Editing an antibody against an arginine-rich site on primosomal replication protein N

A surface that places long, positively charged side chains beside a small, largely nonpolar turn poses two chemical problems at once. A binder must fit closely around groups that offer little to grip, while accommodating charges that are costly to remove from water. The site studied here, on primosomal replication protein N from Burkholderiaceae, was of this kind, and the binder was an antibody Fv. Every structure and binding outcome described below was computed, and none was measured.

Target sequence: MDSRAGPVVEPRLAESGFDPVNQVRLTGELVGKETLRYTPAGIPILDARLAHRCEVTQAGHRRQVEFDIALSFSGPLAQRADGLRLGQAIDAIGFLAPRRRQSKSLTLHVTRYAAIDPASHEPNSN

Starting design: VH: EVQLVESGGGLVQPGGSLRLSCAASGLLIRDHALRWVRQAPGKGLEWVSLITEDGNTFYADSVKGRFIISRHNSKNILYLQMNSLRAEDTAVYFCARVDDDHPRGVWGQGTAVTVSA VL: DIQLTQSPSFLSASVGDRVTITCRASQGIRDDLAWYQQKPGRAPKLLIYAADSLQSGVPSRFSGSGSGTVFTLTISSLQPEDFATYYCQQNYPLPVTFGQGTKLEIK

Predicted complex (target, then binder):
């Protein structure tokens, strides 16, 4: 049985409450990338989409997990990430937040990432 | 109180040059993105140029290569150097502070530029 | 560049009326739209940012709505001081663009 659930975070029992945590790490494949754009104040923004697939154990059972999630890169990181190509495997760390307060969907706001070179690709297309 | 005050407008011939100033008080211009927006007589608003906190510059296509935005941090003044002026540059020029998340709505009162033979 | 088209370009209404001004973007801009009020000889005044967020100090009779390509500014009960020209502005991405304006006159 292999447990690959994300980290378990217990709140600290400080007099002023607990330190909130919002950190997510996902690996996946870049399946969408928009043009590098700039905010009204000139901050570079790159919007992208990550396809994630993994297998986890939950309640003693293996479960396939598969989804796409929006990524957002900003500042100098966005300029570097603009060089990523569709299909590139990446390991991304960031925090979850909506783009706007009122949005119902969440975006992974990437704070750092690494491009992953795929292992030797087996020629399974024949 | 935060204020932006433009100056340096006037009458200039086509092909001439003029430098606009925007003096800031109640904020440090080195800490903010700042823009120029113009309005021709009887017409709408047109974004002209931006300087970022880091000093990067952006221009509307209509002014690229002719206008230069800059700032003098110790004097707390934003500039717009306007070269190769054309009649269609005739407008009131506003400077304004730019904020992405929570706009403060800080604009100057404008300075008028007239380009005429 | 993103073009913004306002309708109507000119509007006449009576005090107490409900007024709606529409701004249409040439491509999707999410909720990155602002509304400005400008009176003759004055600088523009920010009313609404992020499509529907009311700027501090702006009366609650002003409201904004919309996302994507179609946005509206509504004045729920027109007052004499609302006589002005109104502009929408696309707030992302650069270059920033404005609508052509809607001149609102009070009957």

Residues were numbered sequentially along each chain, without an antibody numbering scheme. On the target, Pro40 and Ala41 formed a turn between two strands, one including Arg37, Tyr38 and Thr39 and the other beginning at Gly42. A separate target loop carried Arg99, Arg100, Arg101 and Gln102. Both antibody chains initially met the turn, and the light chain also reached the basic loop. A script chose the edits, and each candidate was built from, and compared with, the best design so far. Edits were carried forward only where stated.

The first candidate changed light Leu94 to Arg. The leucine, in CDR-L3, lay against target Tyr38 and Pro40 and shared a backbone hydrogen bond with Tyr38. Predicted affinity fell sharply. The antibody could no longer be placed reliably, which suggested that a long, charged side chain was ill suited to a position beside these two rings.

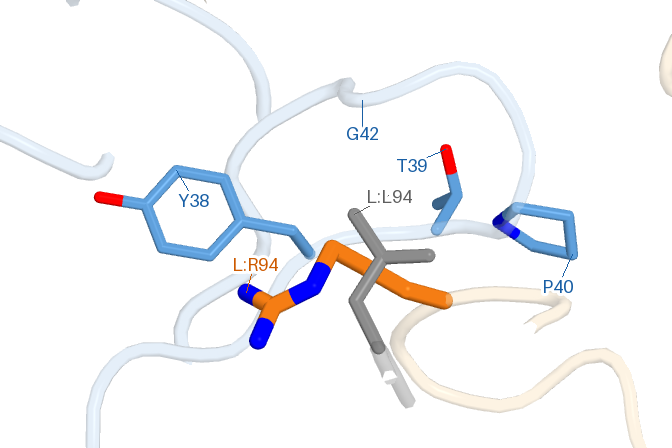
Light Leu94 to Arg, laid onto the earlier pose, with the old side chain in gray, the new one in orange, and target Tyr38, Thr39, Pro40 and Gly42 in blue. Throughout, dashed lines are the polar contacts of just the one model drawn; only those that persist from model to model count as bonds in the text.

The next edit, light Tyr92 to Val, replaced a ring that rested against target Arg37. Predicted binding was much weaker, and no trustworthy arrangement of the complex emerged. A short, branched side chain probably could not replace the broad face that an aromatic ring offers an arginine.

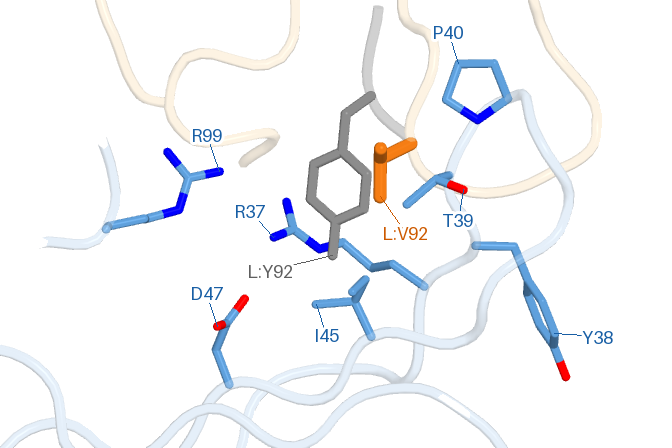
Light Tyr92 to Val, shown with target Arg37, Tyr38, Thr39 and Ile45.

Light Tyr92 to Phe altered the same neighbor of target Arg37 by removing only its hydroxyl. This candidate came out ahead in the prediction and became the best design so far. The phenylalanine contacted target Tyr38, Thr39 and Ile45 as well as Arg37, although light Asp31 lost its salt bridge to target Arg99. The less polar ring apparently settled more closely against the strand.

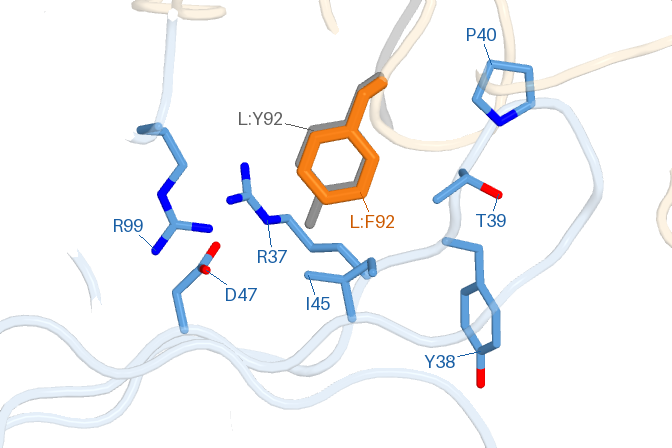
Light Tyr92 to Phe, shown with target Arg37, Tyr38, Thr39 and Ile45.

In CDR-L2, light Ser53 to Arg changed a residue that only grazed target Arg101. The edit was predicted to be harmful. The new arginine found no consistent partner, and the antibody adopted a different pose, possibly because positive charge had been added near an already basic loop.

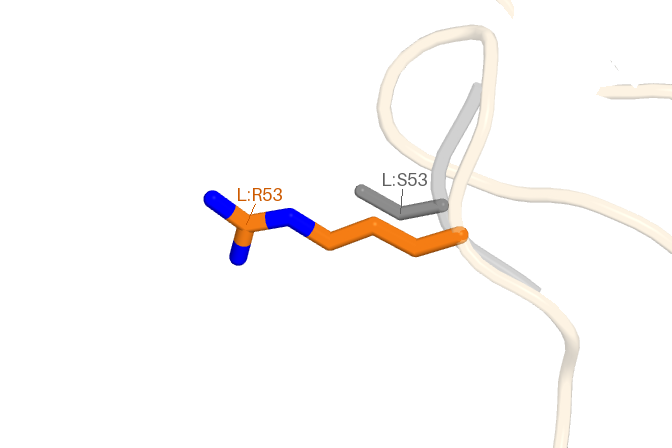
Light Ser53 to Arg, with the old binder laid onto the new pose and no target residue near enough to draw.

Light Val96 to Ala shortened a side chain that sat against target Pro40. Predicted binding was reduced. The alanine made no lasting contact, the pose shifted, and light Leu94 lost its contact with target Thr39. The valine's two methyl groups may have helped to seat the turn.

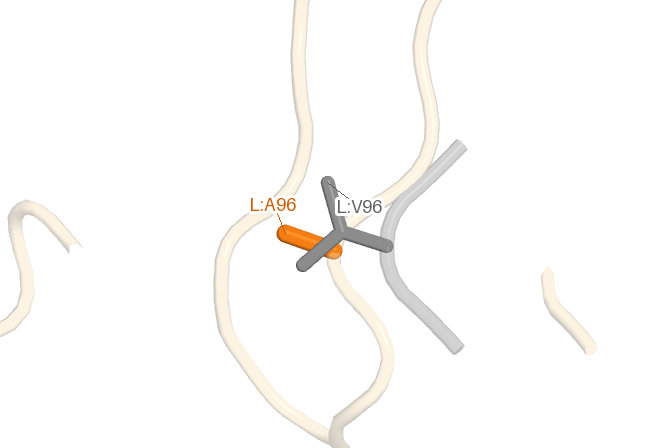
Light Val96 to Ala, with the old binder laid onto the new pose and no target residue within drawing range.

The following candidate changed light Arg30 to Ile in CDR-L1. The arginine formed a salt bridge with target Asp47, but also lay near the like charges of target Arg37 and Arg99, touching the latter. Predicted binding was essentially unchanged. The isoleucine leaned on target Arg100, and this contact, together with relief of repulsion, may have offset the lost salt bridge.

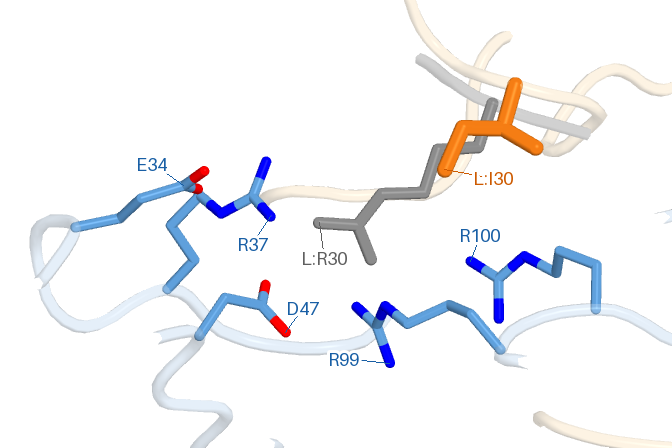
Light Arg30 to Ile among target Arg37, Asp47, Arg99 and Arg100.

Light Leu94 to Lys replaced a residue that now touched target Tyr38, Thr39 and Pro40 and retained its backbone hydrogen bond to Tyr38. The candidate came out far behind in the prediction, without a dependable pose. As with arginine, the likely difficulty was a charge placed where nonpolar packing had been.

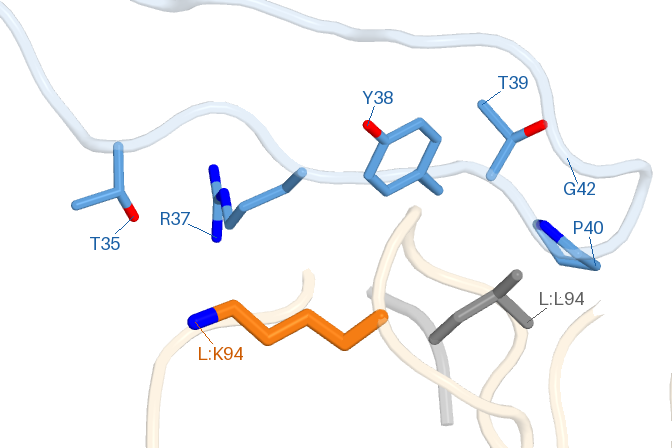
Light Leu94 to Lys, laid onto the earlier pose beside target Tyr38, Thr39 and Pro40.

Heavy Phe58 to Leu and light Arg30 to Glu were tried together. The phenylalanine covered target Tyr38 and Gly42, while the arginine paired with target Asp47 close to Arg37 and Arg99. Jointly, the edits were predicted to be harmless but brought no gain. The glutamate formed salt bridges with target Arg99 and Arg100, the leucine reached only target Tyr38, and light Val96 lost contact with target Pro40. Better charge pairing may have balanced poorer packing, although neither edit was examined alone.

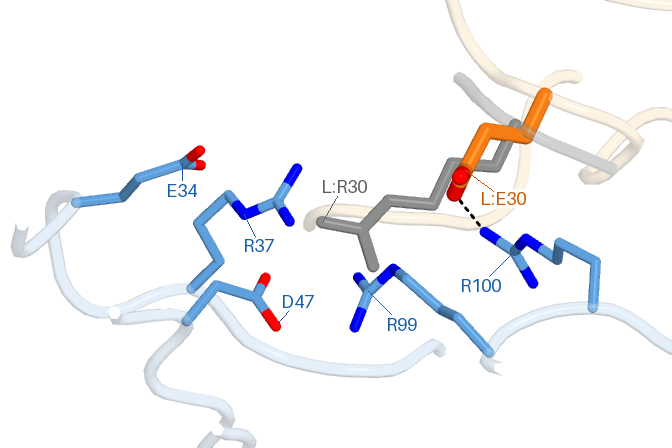
Light Arg30 to Glu among target Arg37, Asp47, Arg99 and Arg100.

Light Phe92 to Ile exchanged the ring lying against target Arg37, Tyr38, Thr39 and Ile45 for an aliphatic group. Predicted affinity fell steeply, and the placement of the antibody became uncertain. Taken with the valine result, this implied that hydrophobicity alone was insufficient: the position seemed either to need a flat ring or to tolerate poorly a branch next to the backbone.

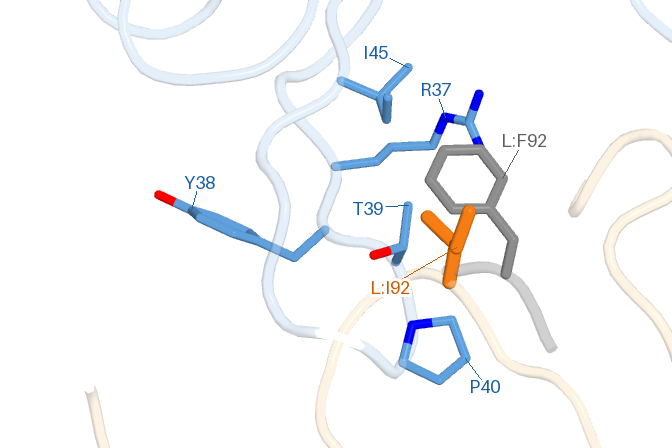
Light Phe92 to Ile, shown with target Arg37, Tyr38, Thr39, Pro40 and Ile45.

Another candidate combined light Asp31 to Ala with light Val96 to His. The aspartate had a salt bridge to target Arg100, and the valine adjoined target Pro40. Predicted binding was greatly reduced, and no reliable contacts could be read from the model. The larger, more polar histidine may have crowded the turn, but removal of the salt bridge could also have contributed.

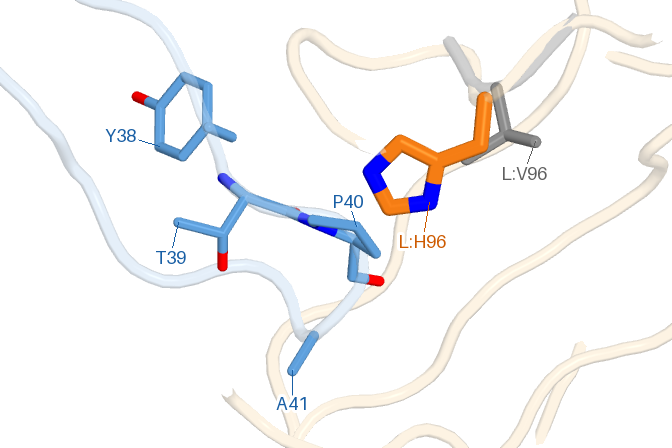
Light Val96 to His, laid onto the earlier pose beside target Tyr38, Thr39, Pro40 and Ala41.

Heavy Thr52 to Ser was then paired with light Arg30 to Tyr. The threonine touched target Gly42, and the arginine still bridged to target Asp47 near Arg37 and Arg99. Predicted affinity rose, and both edits were carried forward. The serine only brushed target Ala41 and Gly42, while the tyrosine lay against target Arg100. An uncharged ring plausibly suited the basic loop by offering a broad surface without repulsion, but the gain could not be assigned to either edit.

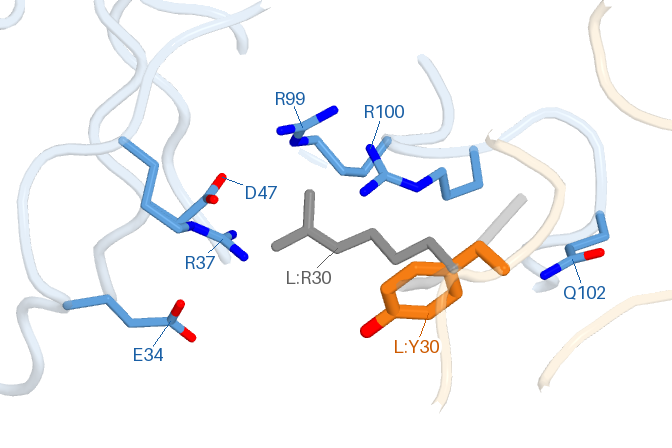
Light Arg30 to Tyr among target Arg37, Asp47, Arg99, Arg100 and Gln102.

Light Pro93 to Lys altered a CDR-L3 residue in contact with target Arg37. Predicted binding was stronger, making this the best design so far. The lysine preserved that contact, light Phe92 gained a backbone hydrogen bond to target Arg37, and light Tyr30 reached target Arg99. In exchange, light Phe92 drew away from target Tyr38 and Thr39, and light Asp32 lost a salt bridge to target Arg100. Since charge alone would argue against lysine beside arginine, release of the proline's backbone constraint seemed the likelier explanation.

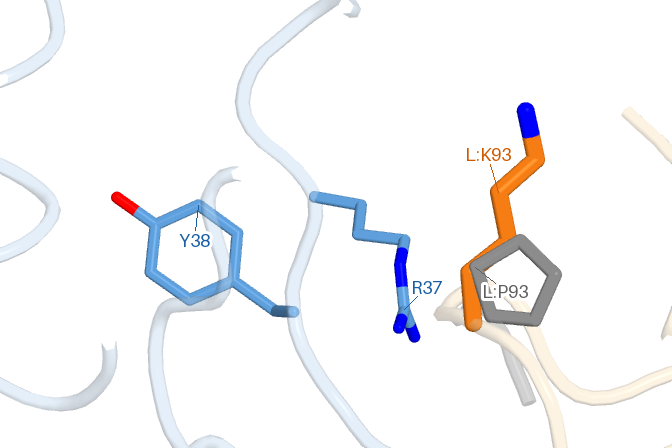
Light Pro93 to Lys beside target Arg37 and Tyr38.

Light Asn91 to Gly removed a side chain that bordered target Pro40. Predicted affinity stayed about level. The glycine scarcely met the proline, but light Asp32 gained a salt bridge to target Arg99 and light Leu94 gained contact with target Thr39, adjustments that may have compensated.

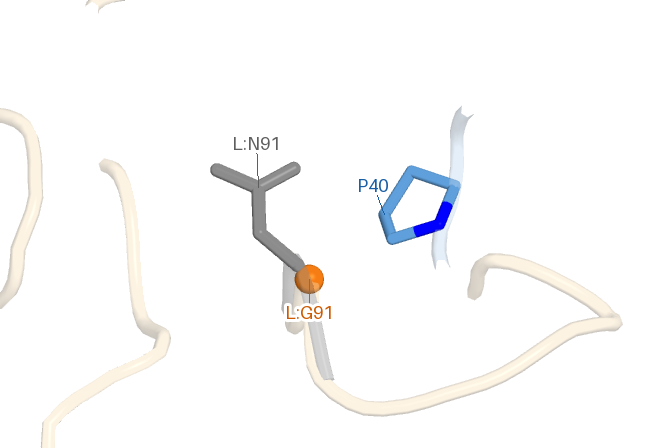
Light Asn91 to Gly beside target Pro40.

Light Asp52 to Asn neutralized a residue that was hydrogen-bonded to target Gln102. The candidate came out neither ahead nor behind in the prediction. The asparagine had no persistent partner, so the hydrogen bond probably contributed little in this design.

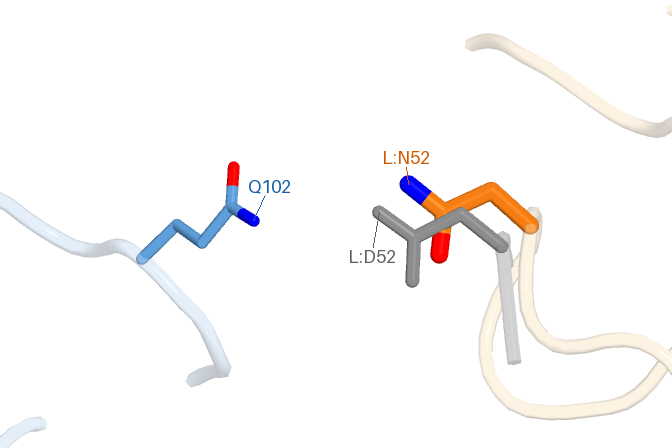
Light Asp52 to Asn beside target Gln102.

Light Asp31 to Thr and light Asn91 to Thr were introduced together, at residues then touching target Arg100 and Pro40, respectively. Predicted binding was improved, and both edits were kept. Light Thr31 lay against target Gln102 and hydrogen-bonded to it, light Thr91 only skimmed target Pro40, and light Asp32 regained its salt bridge to target Arg100. A better arrangement of polar partners along the basic loop was a possible cause, though the contributions of the two edits were not separated.

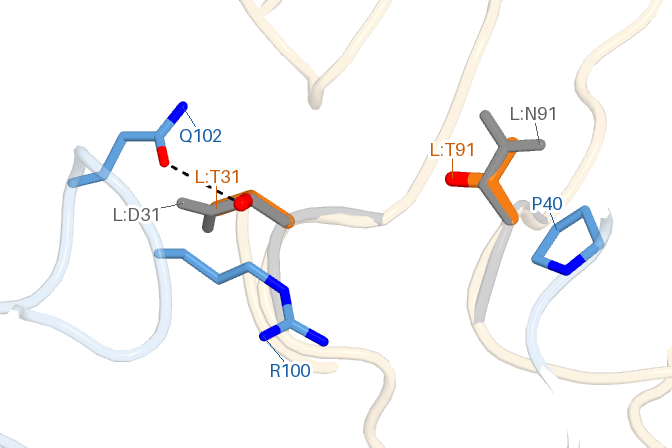
Light Asp31 to Thr and light Asn91 to Thr, shown with target Pro40, Arg100 and Gln102.

That candidate was the best overall, with a confidently modelled interface and much stronger predicted binding than the starting design. It carried heavy Thr52 to Ser and, in the light chain, Arg30 to Tyr, Asp31 to Thr, Asn91 to Thr, Tyr92 to Phe and Pro93 to Lys.

Final design: VH: EVQLVESGGGLVQPGGSLRLSCAASGLLIRDHALRWVRQAPGKGLEWVSLISEDGNTFYADSVKGRFIISRHNSKNILYLQMNSLRAEDTAVYFCARVDDDHPRGVWGQGTAVTVSA VL: DIQLTQSPSFLSASVGDRVTITCRASQGIYTDLAWYQQKPGRAPKLLIYAADSLQSGVPSRFSGSGSGTVFTLTISSLQPEDFATYYCQQTFKLPVTFGQGTKLEIK

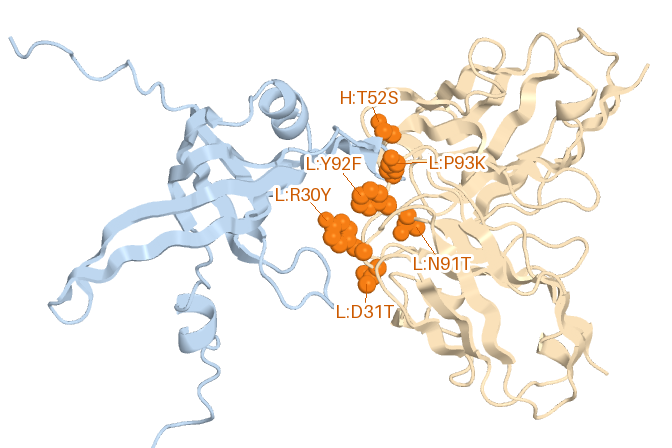
The whole final complex, with the target in pale blue, the binder in pale orange, and side chains that differ from the start as orange spheres.

Around the target's strand and turn, the predictions favored closely fitted nonpolar side chains. Light position 92 called for an aromatic ring against target Arg37, preferably phenylalanine. Leucine suited light position 94, with its backbone bonded to target Tyr38, and valine suited light position 96 beside target Pro40. Light position 93 preferred lysine to proline, while light position 91 tolerated small residues. Heavy Ala33, Leu50, Phe58 and Val98 completed the packing, and heavy Asp100 hydrogen-bonded to target Thr39 and the Ala41 backbone, although none of these was edited alone.

Along the basic loop, the predictions favored a mixture of neutral and acidic partners: light Tyr30 against target Arg99 and Arg100, light Thr31 at target Gln102, light Asp32 paired with target Arg100, and light Asp52 and Ser53 at target Arg101. Extra salt bridges did not guarantee higher predicted affinity. Within the light chain, the predictions argued against positive charge at position 94, arginine at 53, valine or isoleucine at 92, and alanine at 96, with histidine there also suspect.